# Side-chain changes in a minibinder against flavodoxin

The target is flavodoxin from Butyrivibrio.

Target sequence: MGENSIKALMVYYSFEGNVEFIASKVKSFLDLDLERLIPDVEPPRKGLGKFLAGGHSALFNKLPNLAALKHNISDYDQFIIASPVWAGTYTPAIGAFLRDNKIQGKRIYLIASSASGNAEKMLLKLEDALKGNNVVDTLSLQNPLKDPDSASTLIQNFCHRILN

Starting minibinder sequence: MFEGFEDLTPEQQRFARLFERLMKRRGVDLDNPPALAYLSAYLQAQSDKELAEAADIIERELKQ

Modelled complex:
């Protein structure tokens, strides 16, 4: 493997680009595979969209369906799981991933992105959902797109911890 | 009010209350993790002006 290469899959969801930026930076420091989750339901970005469309309201009361993954989960012994914090928890897309993919006995790293910088409750919930794995370390970032140089430094340090 | 929604702006609060009433009328209970997550993300993505406009639409819908 290359000097910064690991056999890991980074599974993430991004809504407004913050976690996409994080994934891009992790990839720049580690040679790993990326899996962006693509749910069939997201909140409207502007207006009301399907919030008001007749017959669609129930879509927001359950976990979404995900597009087929590009990577086979069983090929990896290490995972980075990254999510925005929504209402103190991980996103429905991440919930759908965990529903569809039972991960046990793996090394796990968690990354949270939040507006407030407070991800403790979300990280605890995600750790609980991942019982049976070794959650090795976590990273909490506040609005990484608003201070990308600072976020990049924190991500780099985190990636160095993953390698060492 | 739902957990994690204590510090909403007046516009966010008005939208959330009206949206909850509309969903309840449609038989959708927002007191569950996916629904709360979607509402939270939506509130964070909208300006106060956008929320006021959206709330007006919901209010008109509730009057029908």
């Amino acid at each position: 493997m290359g000097e910064n290469s690991i056999k890991a899959l980074m599974v993430y969801y991004s809504f407004e680009g913050n976690v996409e930026f994080i994934a891009s930076k992790v990839k720049s420091f580690l040679d790993l595979d990326l899996e962006r989750l693509i749910p069939d339901v997201e909140p409207p970005r502007k207006g009301l969209g399907k919030f008001l469309a007749g017959g669609h309201s129930a879509l927001f009361n359950k976990l979404p369906n995900l597009a087929a993954l590009k990577h086979n989960i069983s090929d990896y012994d290490q995972f980075i799981i990254a999510s925005p914090v929504w209402a103190g928890t991980y996103t429905p897309a991440i919930g759908a991933f965990l529903r569809d993919n039972k991960i046990q006995g793996k090394r796990i790293y968690l990354i949270a992105s939040s507006a407030s910088g407070n991800a403790e409750k979300m990280l605890l919930k995600l750790e609980d959902a991942l019982k049976g794995n070794n959650v090795v370390d976590t990273l909490s970032l506040q609005n990484p797109l608003k201070d990308p140089d600072s976020a990049s430094t924190l991500i780099q340090n985190f990636c160095h911890r993953i390698l060492n | 009010m739902f957990e994690g929604f204590e510090d909403l702006t007046p516009e966010q609060q008005r939208f959330a209350r009206l949206f909850e009433r509309l969903m309840k009328r449609r038989g959708v209970d927002l007191d569950n993790p996916p629904a709360l997550a979607y509402l939270s993300a939506y509130l964070q993505a909208q300006s106060d002006k956008e929320l006021a406009e959206a709330a007006d639409i919901i209010e008109r819908e509730l009057k029908q």

All structures and binding outcomes described here are computed, not measured.

## P33Y + S40F + Y42F

In the starting design, the first baseline, binder P33 has no stable target contact. Binder S40 lies against target W86 and A87, and binder Y42 against target P44, G47 and F51; they hydrogen-bond to the A87 and G47 backbones, respectively. Computed against the baseline, the candidate is positive for binding, and all three changes are carried forward.

Y33 rests against target L63, T89, Y90 and P92 and hydrogen-bonds to the Y90 and T91 backbones. F40 keeps the serine's neighbours without its hydrogen bond, while F42 meets target P43, L48 and F60. Tyrosine plausibly helps by offering both a nonpolar ring and a polar group, although its contribution is not isolated.

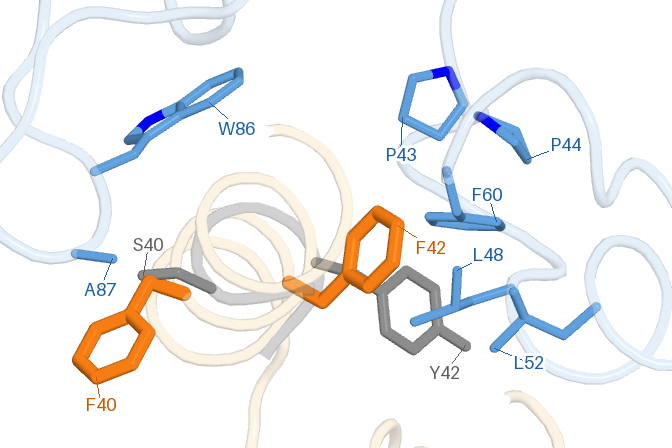
Y42F and S40F, with old side chains gray, new ones orange, and target residues including P43, L48, F60, W86 and A87 blue. Dashes in these pictures mark polar contacts in a single prediction; the text follows the consensus of the predictions, so the two can differ.

## Y33I + F42M

Binder Y33 engages target L63 and the T89–P92 stretch, and binder F42 touches target P43, L48 and F60. The model suggests that these changes hinder recognition of the target, so the baseline stands.

I33 only grazes target T89, and M42 loses target F60. The aliphatic replacements probably cover less surface than the rings, and isoleucine's side chain cannot form hydrogen bonds.

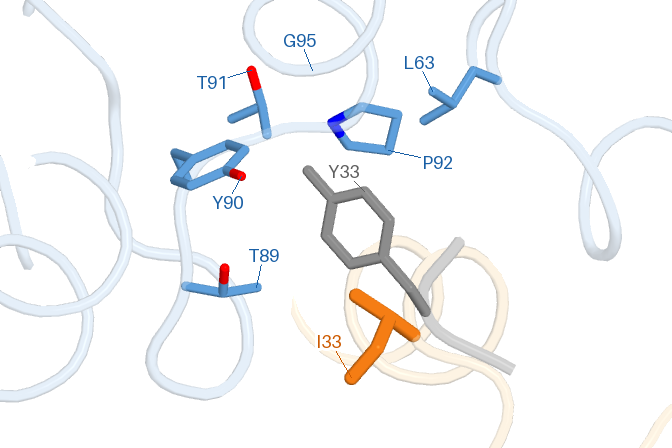
Y33I beside target L63, T89, Y90, T91 and P92.

## F15Q + A35G + F40Y

Binder F15 contacts target L48 and L52, binder A35 shares a backbone hydrogen bond with target F60, and binder F40 covers target W86 and A87. With these changes, the binder is expected to bind far less tightly.

No reliable pose emerges. Glutamine may weaken a hydrophobic patch and glycine may loosen the second helix, but the effects cannot be separated.

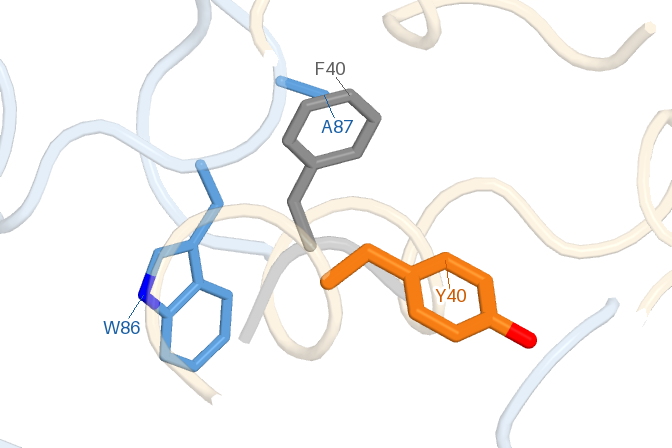
F40Y laid onto the earlier design's pose, near target W86 and A87.

## F15W + M23I + P34N

Binder F15 touches target L48 and L52, while binder M23 and P34 both meet target F60, the proline also reaching K62. In this variant, the predicted hold on the target is much weaker.

The binder cannot be placed with confidence. A larger ring, a branched chain and a polar replacement for proline could each disturb a close nonpolar fit.

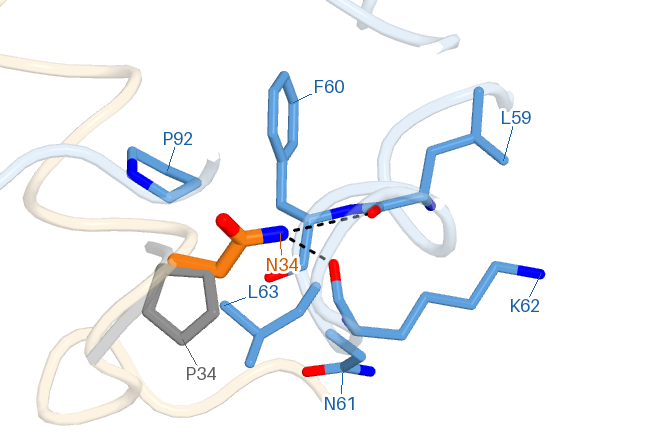
P34N near target L59, F60, N61, K62 and L63.

## L22S + Y33V + F40I

Binder L22 meets target L52, binder Y33 bonds to the target Y90 and T91 backbones, and binder F40 lies over target W86 and A87. With these changes introduced, predicted affinity falls sharply.

The complex is too uncertain to assign contacts. Each replacement is smaller, so lost surface is a reasonable explanation, together with removal of the tyrosine hydroxyl.

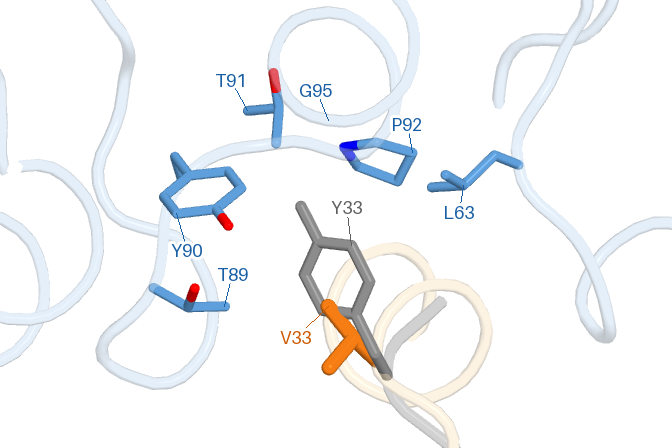
Y33V near target L63, T89, Y90, T91 and P92.

## F19I

Binder F19, in the first helix, spans target L52 and F60. Relative to the baseline, the computed effect of F19I is strongly negative for binding.

I19 retains target L52 but loses F60, and binder R26 releases target G55. New contacts at binder M23 and P34 do not compensate. This single change suggests that hydrophobicity alone is insufficient here: the reach and flat shape of the ring probably matter.

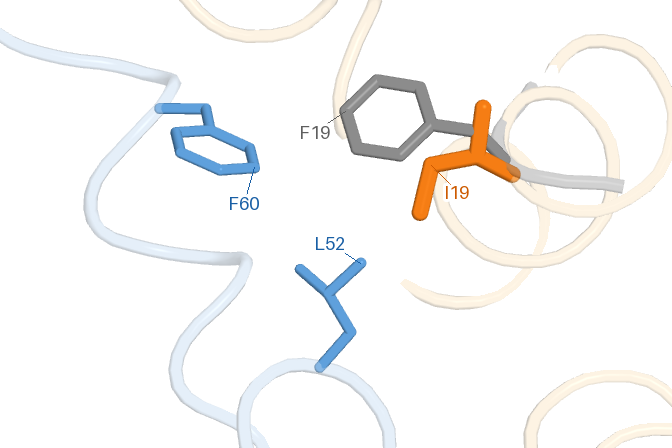
F19I with target L52 and F60.

## R26L + A35G

Binder R26, in the first helix, hydrogen-bonds to the backbone of target L52, A53 and G55, and binder A35 to that of target F60. The model suggests that this pair of changes greatly hinders recognition.

The pose shifts, leaving L26 without a lasting contact, although G35 keeps its backbone bond. Arginine is well suited to donating hydrogen bonds to exposed carbonyls, so its removal probably frees an anchor. Glycine's flexibility may also contribute.

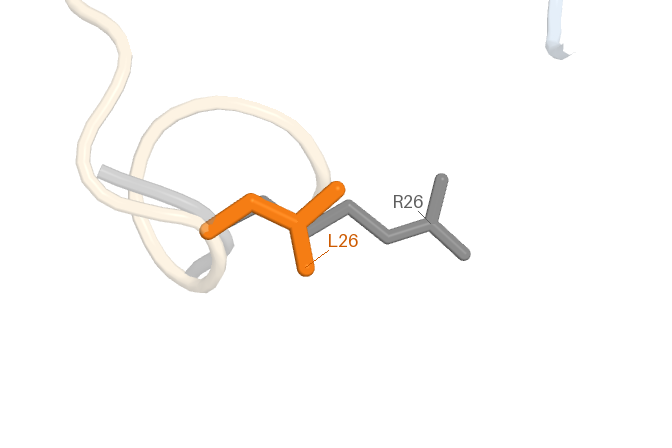
R26L, with the old binder laid onto the new pose and no target residue near enough to draw.

## F40M + Q44S

In the second helix, binder F40 contacts target W86 and A87, while binder Q44 only brushes target E16, V85, W86 and A115. With these changes, the binder is expected to bind more tightly, and the candidate becomes the baseline.

M40 retains target A87, and S44 forms a hydrogen bond with target E16. The short serine may place its hydroxyl well for the carboxylate, and a ring appears dispensable at position 40. Either change, or both, could supply the gain.

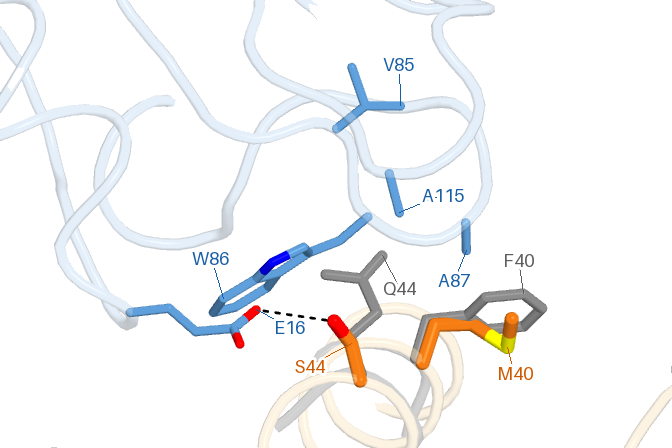
Q44S and F40M with target E16, V85, W86, A87 and A115.

## L22K + L36I + F42S

Binder L22 touches target L52, binder L36 touches target A87, and binder F42 sits among target P43, L48 and F60. This variant's modelled hold on the target is far weaker.

K22 meets target S57 instead, I36 keeps target A87, and S42 scarcely reaches the ring's former partners. Binder R26 also loses its bonds to target L52 and A53. Polar side chains at 22 and 42 probably leave nonpolar target surface poorly covered.

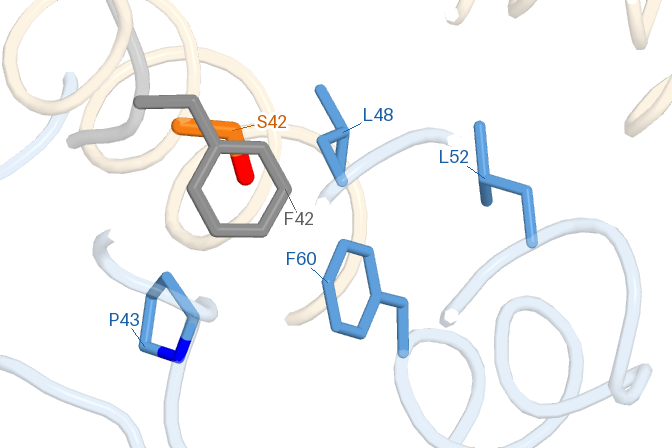
F42S with target P43, L48, L52 and F60.

## F15R + Y38V + F42I

Binder F15 contacts target L48 and L52, and binder F42 contacts target P43, L48 and F60. Binder Y38 nestles among target P43, L59, F60, W86 and P92. With all three replaced, computed affinity drops steeply.

The model finds no dependable arrangement. Removing these rings together probably dismantles much of the hydrophobic centre of the interface.

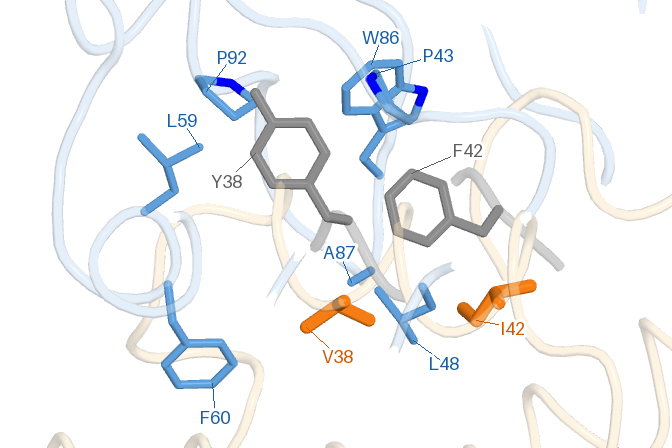
Y38V and F42I among target P43, L48, L59, F60, W86 and P92.

## R26K + Y33P + A35G

Binder R26, Y33 and A35 all hydrogen-bond to target backbone: the arginine at L52, A53 and G55, the tyrosine at Y90 and T91, and the alanine at F60. Computed against the baseline, the candidate is strongly negative for binding.

Its pose is unresolved. Lysine retains the charge but lacks arginine's broad array of donors, and proline has no hydroxyl, so separate anchors may be weakened at once.

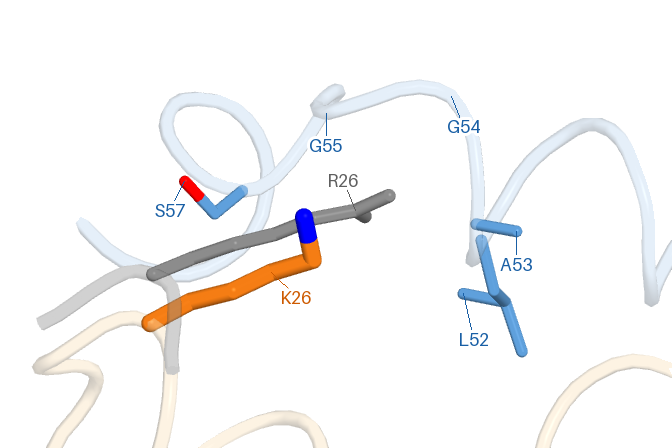
R26K near target L52, A53, G54, G55 and S57.

## M23E + Y33W

Binder M23 leans on target F60, while binder Y33 contacts target L63, T89 and P92 and bonds to the Y90 and T91 backbones. The model suggests that these changes severely impair recognition.

E23 leaves target F60 and only skims H56. W33 keeps broad contact and the bond to target Y90, but not that to T91. A charge beside the target's F60 ring is a plausible cost, though tryptophan may share responsibility.

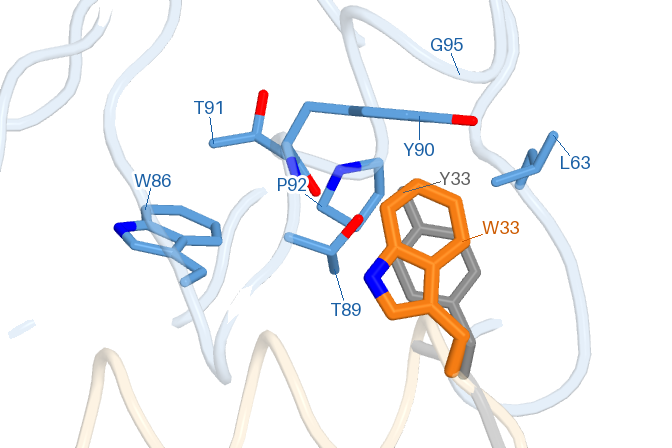
Y33W with target L63, W86, T89, Y90, T91 and P92.

## A35R + F42I + I57E

Binder A35 touches and hydrogen-bonds to target F60, binder F42 meets target P43, L48 and F60, and binder I57, in the third helix, rests against target G49. With these changes, much looser binding is expected.

R35 keeps only the backbone bond, while I42 and E57 retain their predecessors' partners. Elsewhere, binder R26 loses target G55 and binder V28 loses target F60. The fit around F60 may be poorer, but the contacts only partly explain so large a drop.

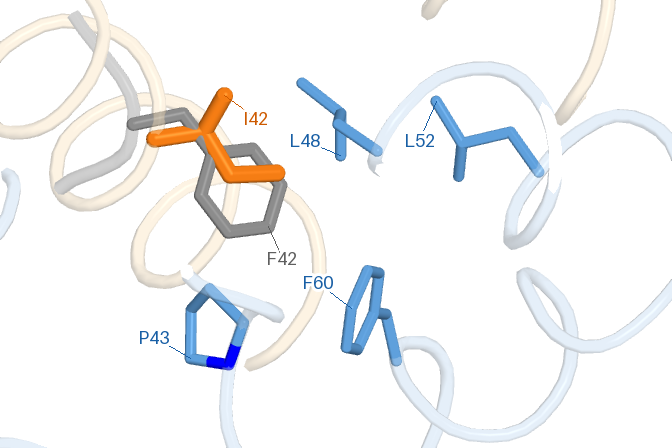
F42I with target P43, L48, L52 and F60.

## F19D + A41V

Binder F19 bridges target L52 and F60, and binder A41 sits against the target's F15 and W86. In this variant, the predicted hold is much weaker.

D19 makes only glancing contact with target H56, and binder F15, L22 and M23 also lose contacts. V41 adds target P43. As with F19I, loss of the ring is a likely cause, here perhaps compounded by charge; valine's own effect is unknown.

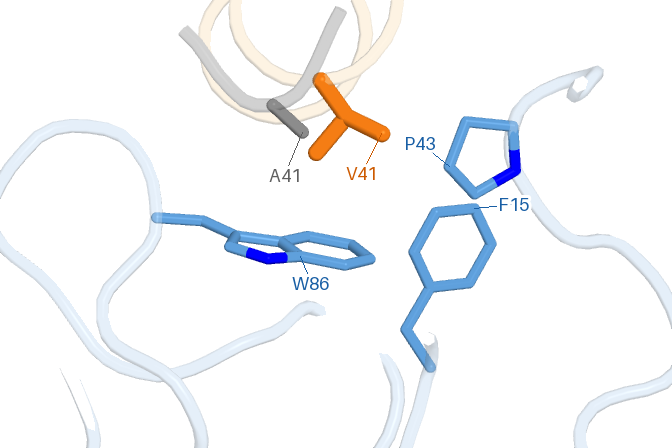
A41V with target F15, P43 and W86.

## Q46F

Binder Q46, in the loop after the second helix, touches target L48 and hydrogen-bonds to the backbone of target R45. With Q46F introduced, predicted affinity rises, and the change joins the baseline.

F46 lies against target F15, R45 and L48, while binder A41 loses its contact with target F15. The added nonpolar burial appears to outweigh the lost hydrogen bond.

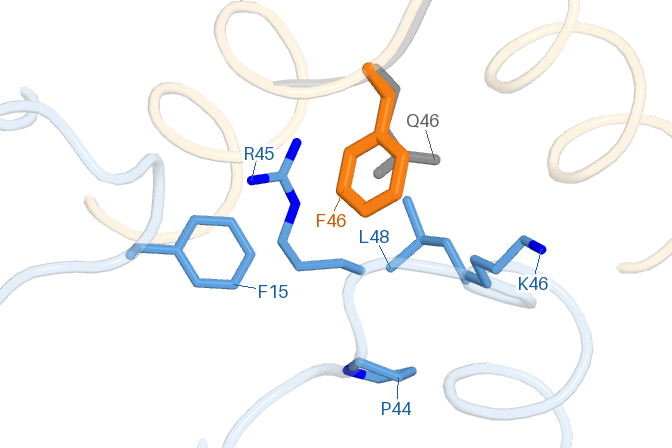
Q46F with target F15, P44, R45, K46 and L48.

## L22F + N32Y + Y38L

Binder L22 contacts target L52, binder loop residue N32 hydrogen-bonds to target N61, and binder Y38 sits among target P43, L59, F60, W86 and P92. Against the baseline, the computed outcome is strongly negative for binding.

No trustworthy pose is obtained. Leucine may underfill the tyrosine's site, as valine may have, while the new rings at 22 and 32 could crowd their surroundings.

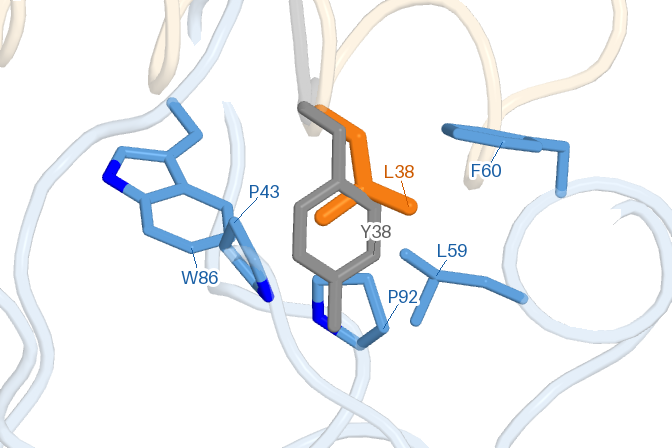
Y38L among target P43, L59, F60, W86 and P92.

## L22M

Binder L22, in the first helix, rests against target L52. The model suggests that L22M greatly hinders recognition, and the baseline is retained.

M22 keeps target L52 and adds S57, while binder N32 loses its hydrogen bond to target N61. Methionine's flexibility may carry a cost, but these small contact differences do not explain the size of the effect.

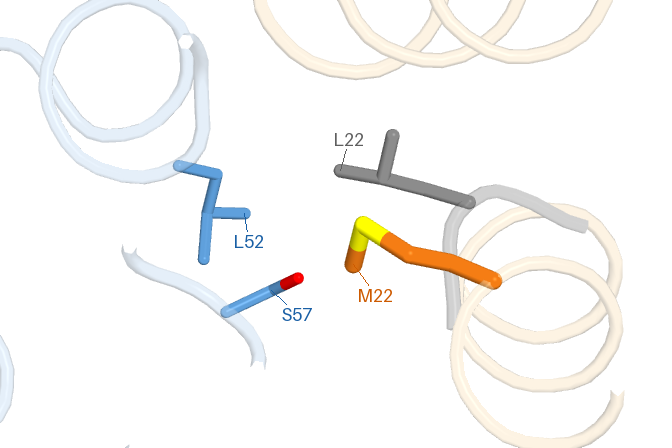
L22M with target L52 and S57.

## P33Y + S40M + Y42F + Q44S + Q46F

The best design overall combines these five changes and is predicted to bind far better than the starting design, with a confidently modelled interface.

Final sequence: MFEGFEDLTPEQQRFARLFERLMKRRGVDLDNYPALAYLMAFLSAFSDKELAEAADIIERELKQ

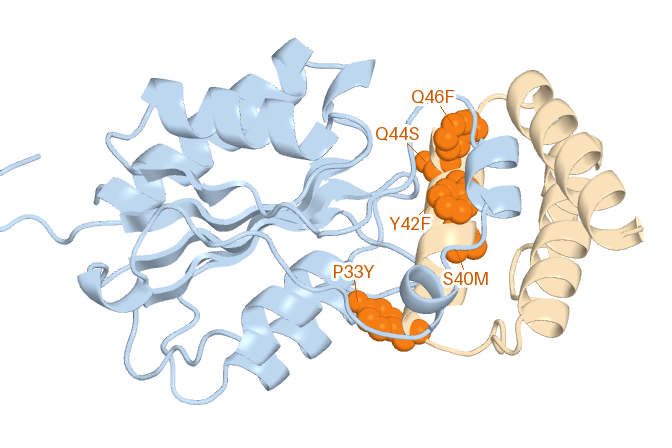
The final complex, with the target pale blue, the binder pale orange and side chains that differ from the start as orange spheres.

The predictions favor a binder that covers target P43, L48, L52, F60, W86 and P92 with well-fitting nonpolar side chains. Binder F15, F19, Y38 and F42 form this aromatic centre, supported by L22 and M23, and F46 extends it toward the target's F15 and R45. Single changes directly support phenylalanine at 19 and 46 and leucine at 22; the other preferences are inferred from combined changes.

Around that centre, the predictions favor hydrogen bonds to target backbone from binder R26, Y33 and the main chain of A35. They also favor binder M40 over target A87, paired with a short hydroxyl side chain at 44 facing target E16.

Candidates fare poorly in the model when they put polar or charged residues at binder 15, 19, 22, 23 or 42, remove the ring at 33 or 38, replace R26, or include glycine at 35. Even hydrophobic substitutions such as F19I and L22M carry large predicted costs, so shape appears to matter alongside chemical class.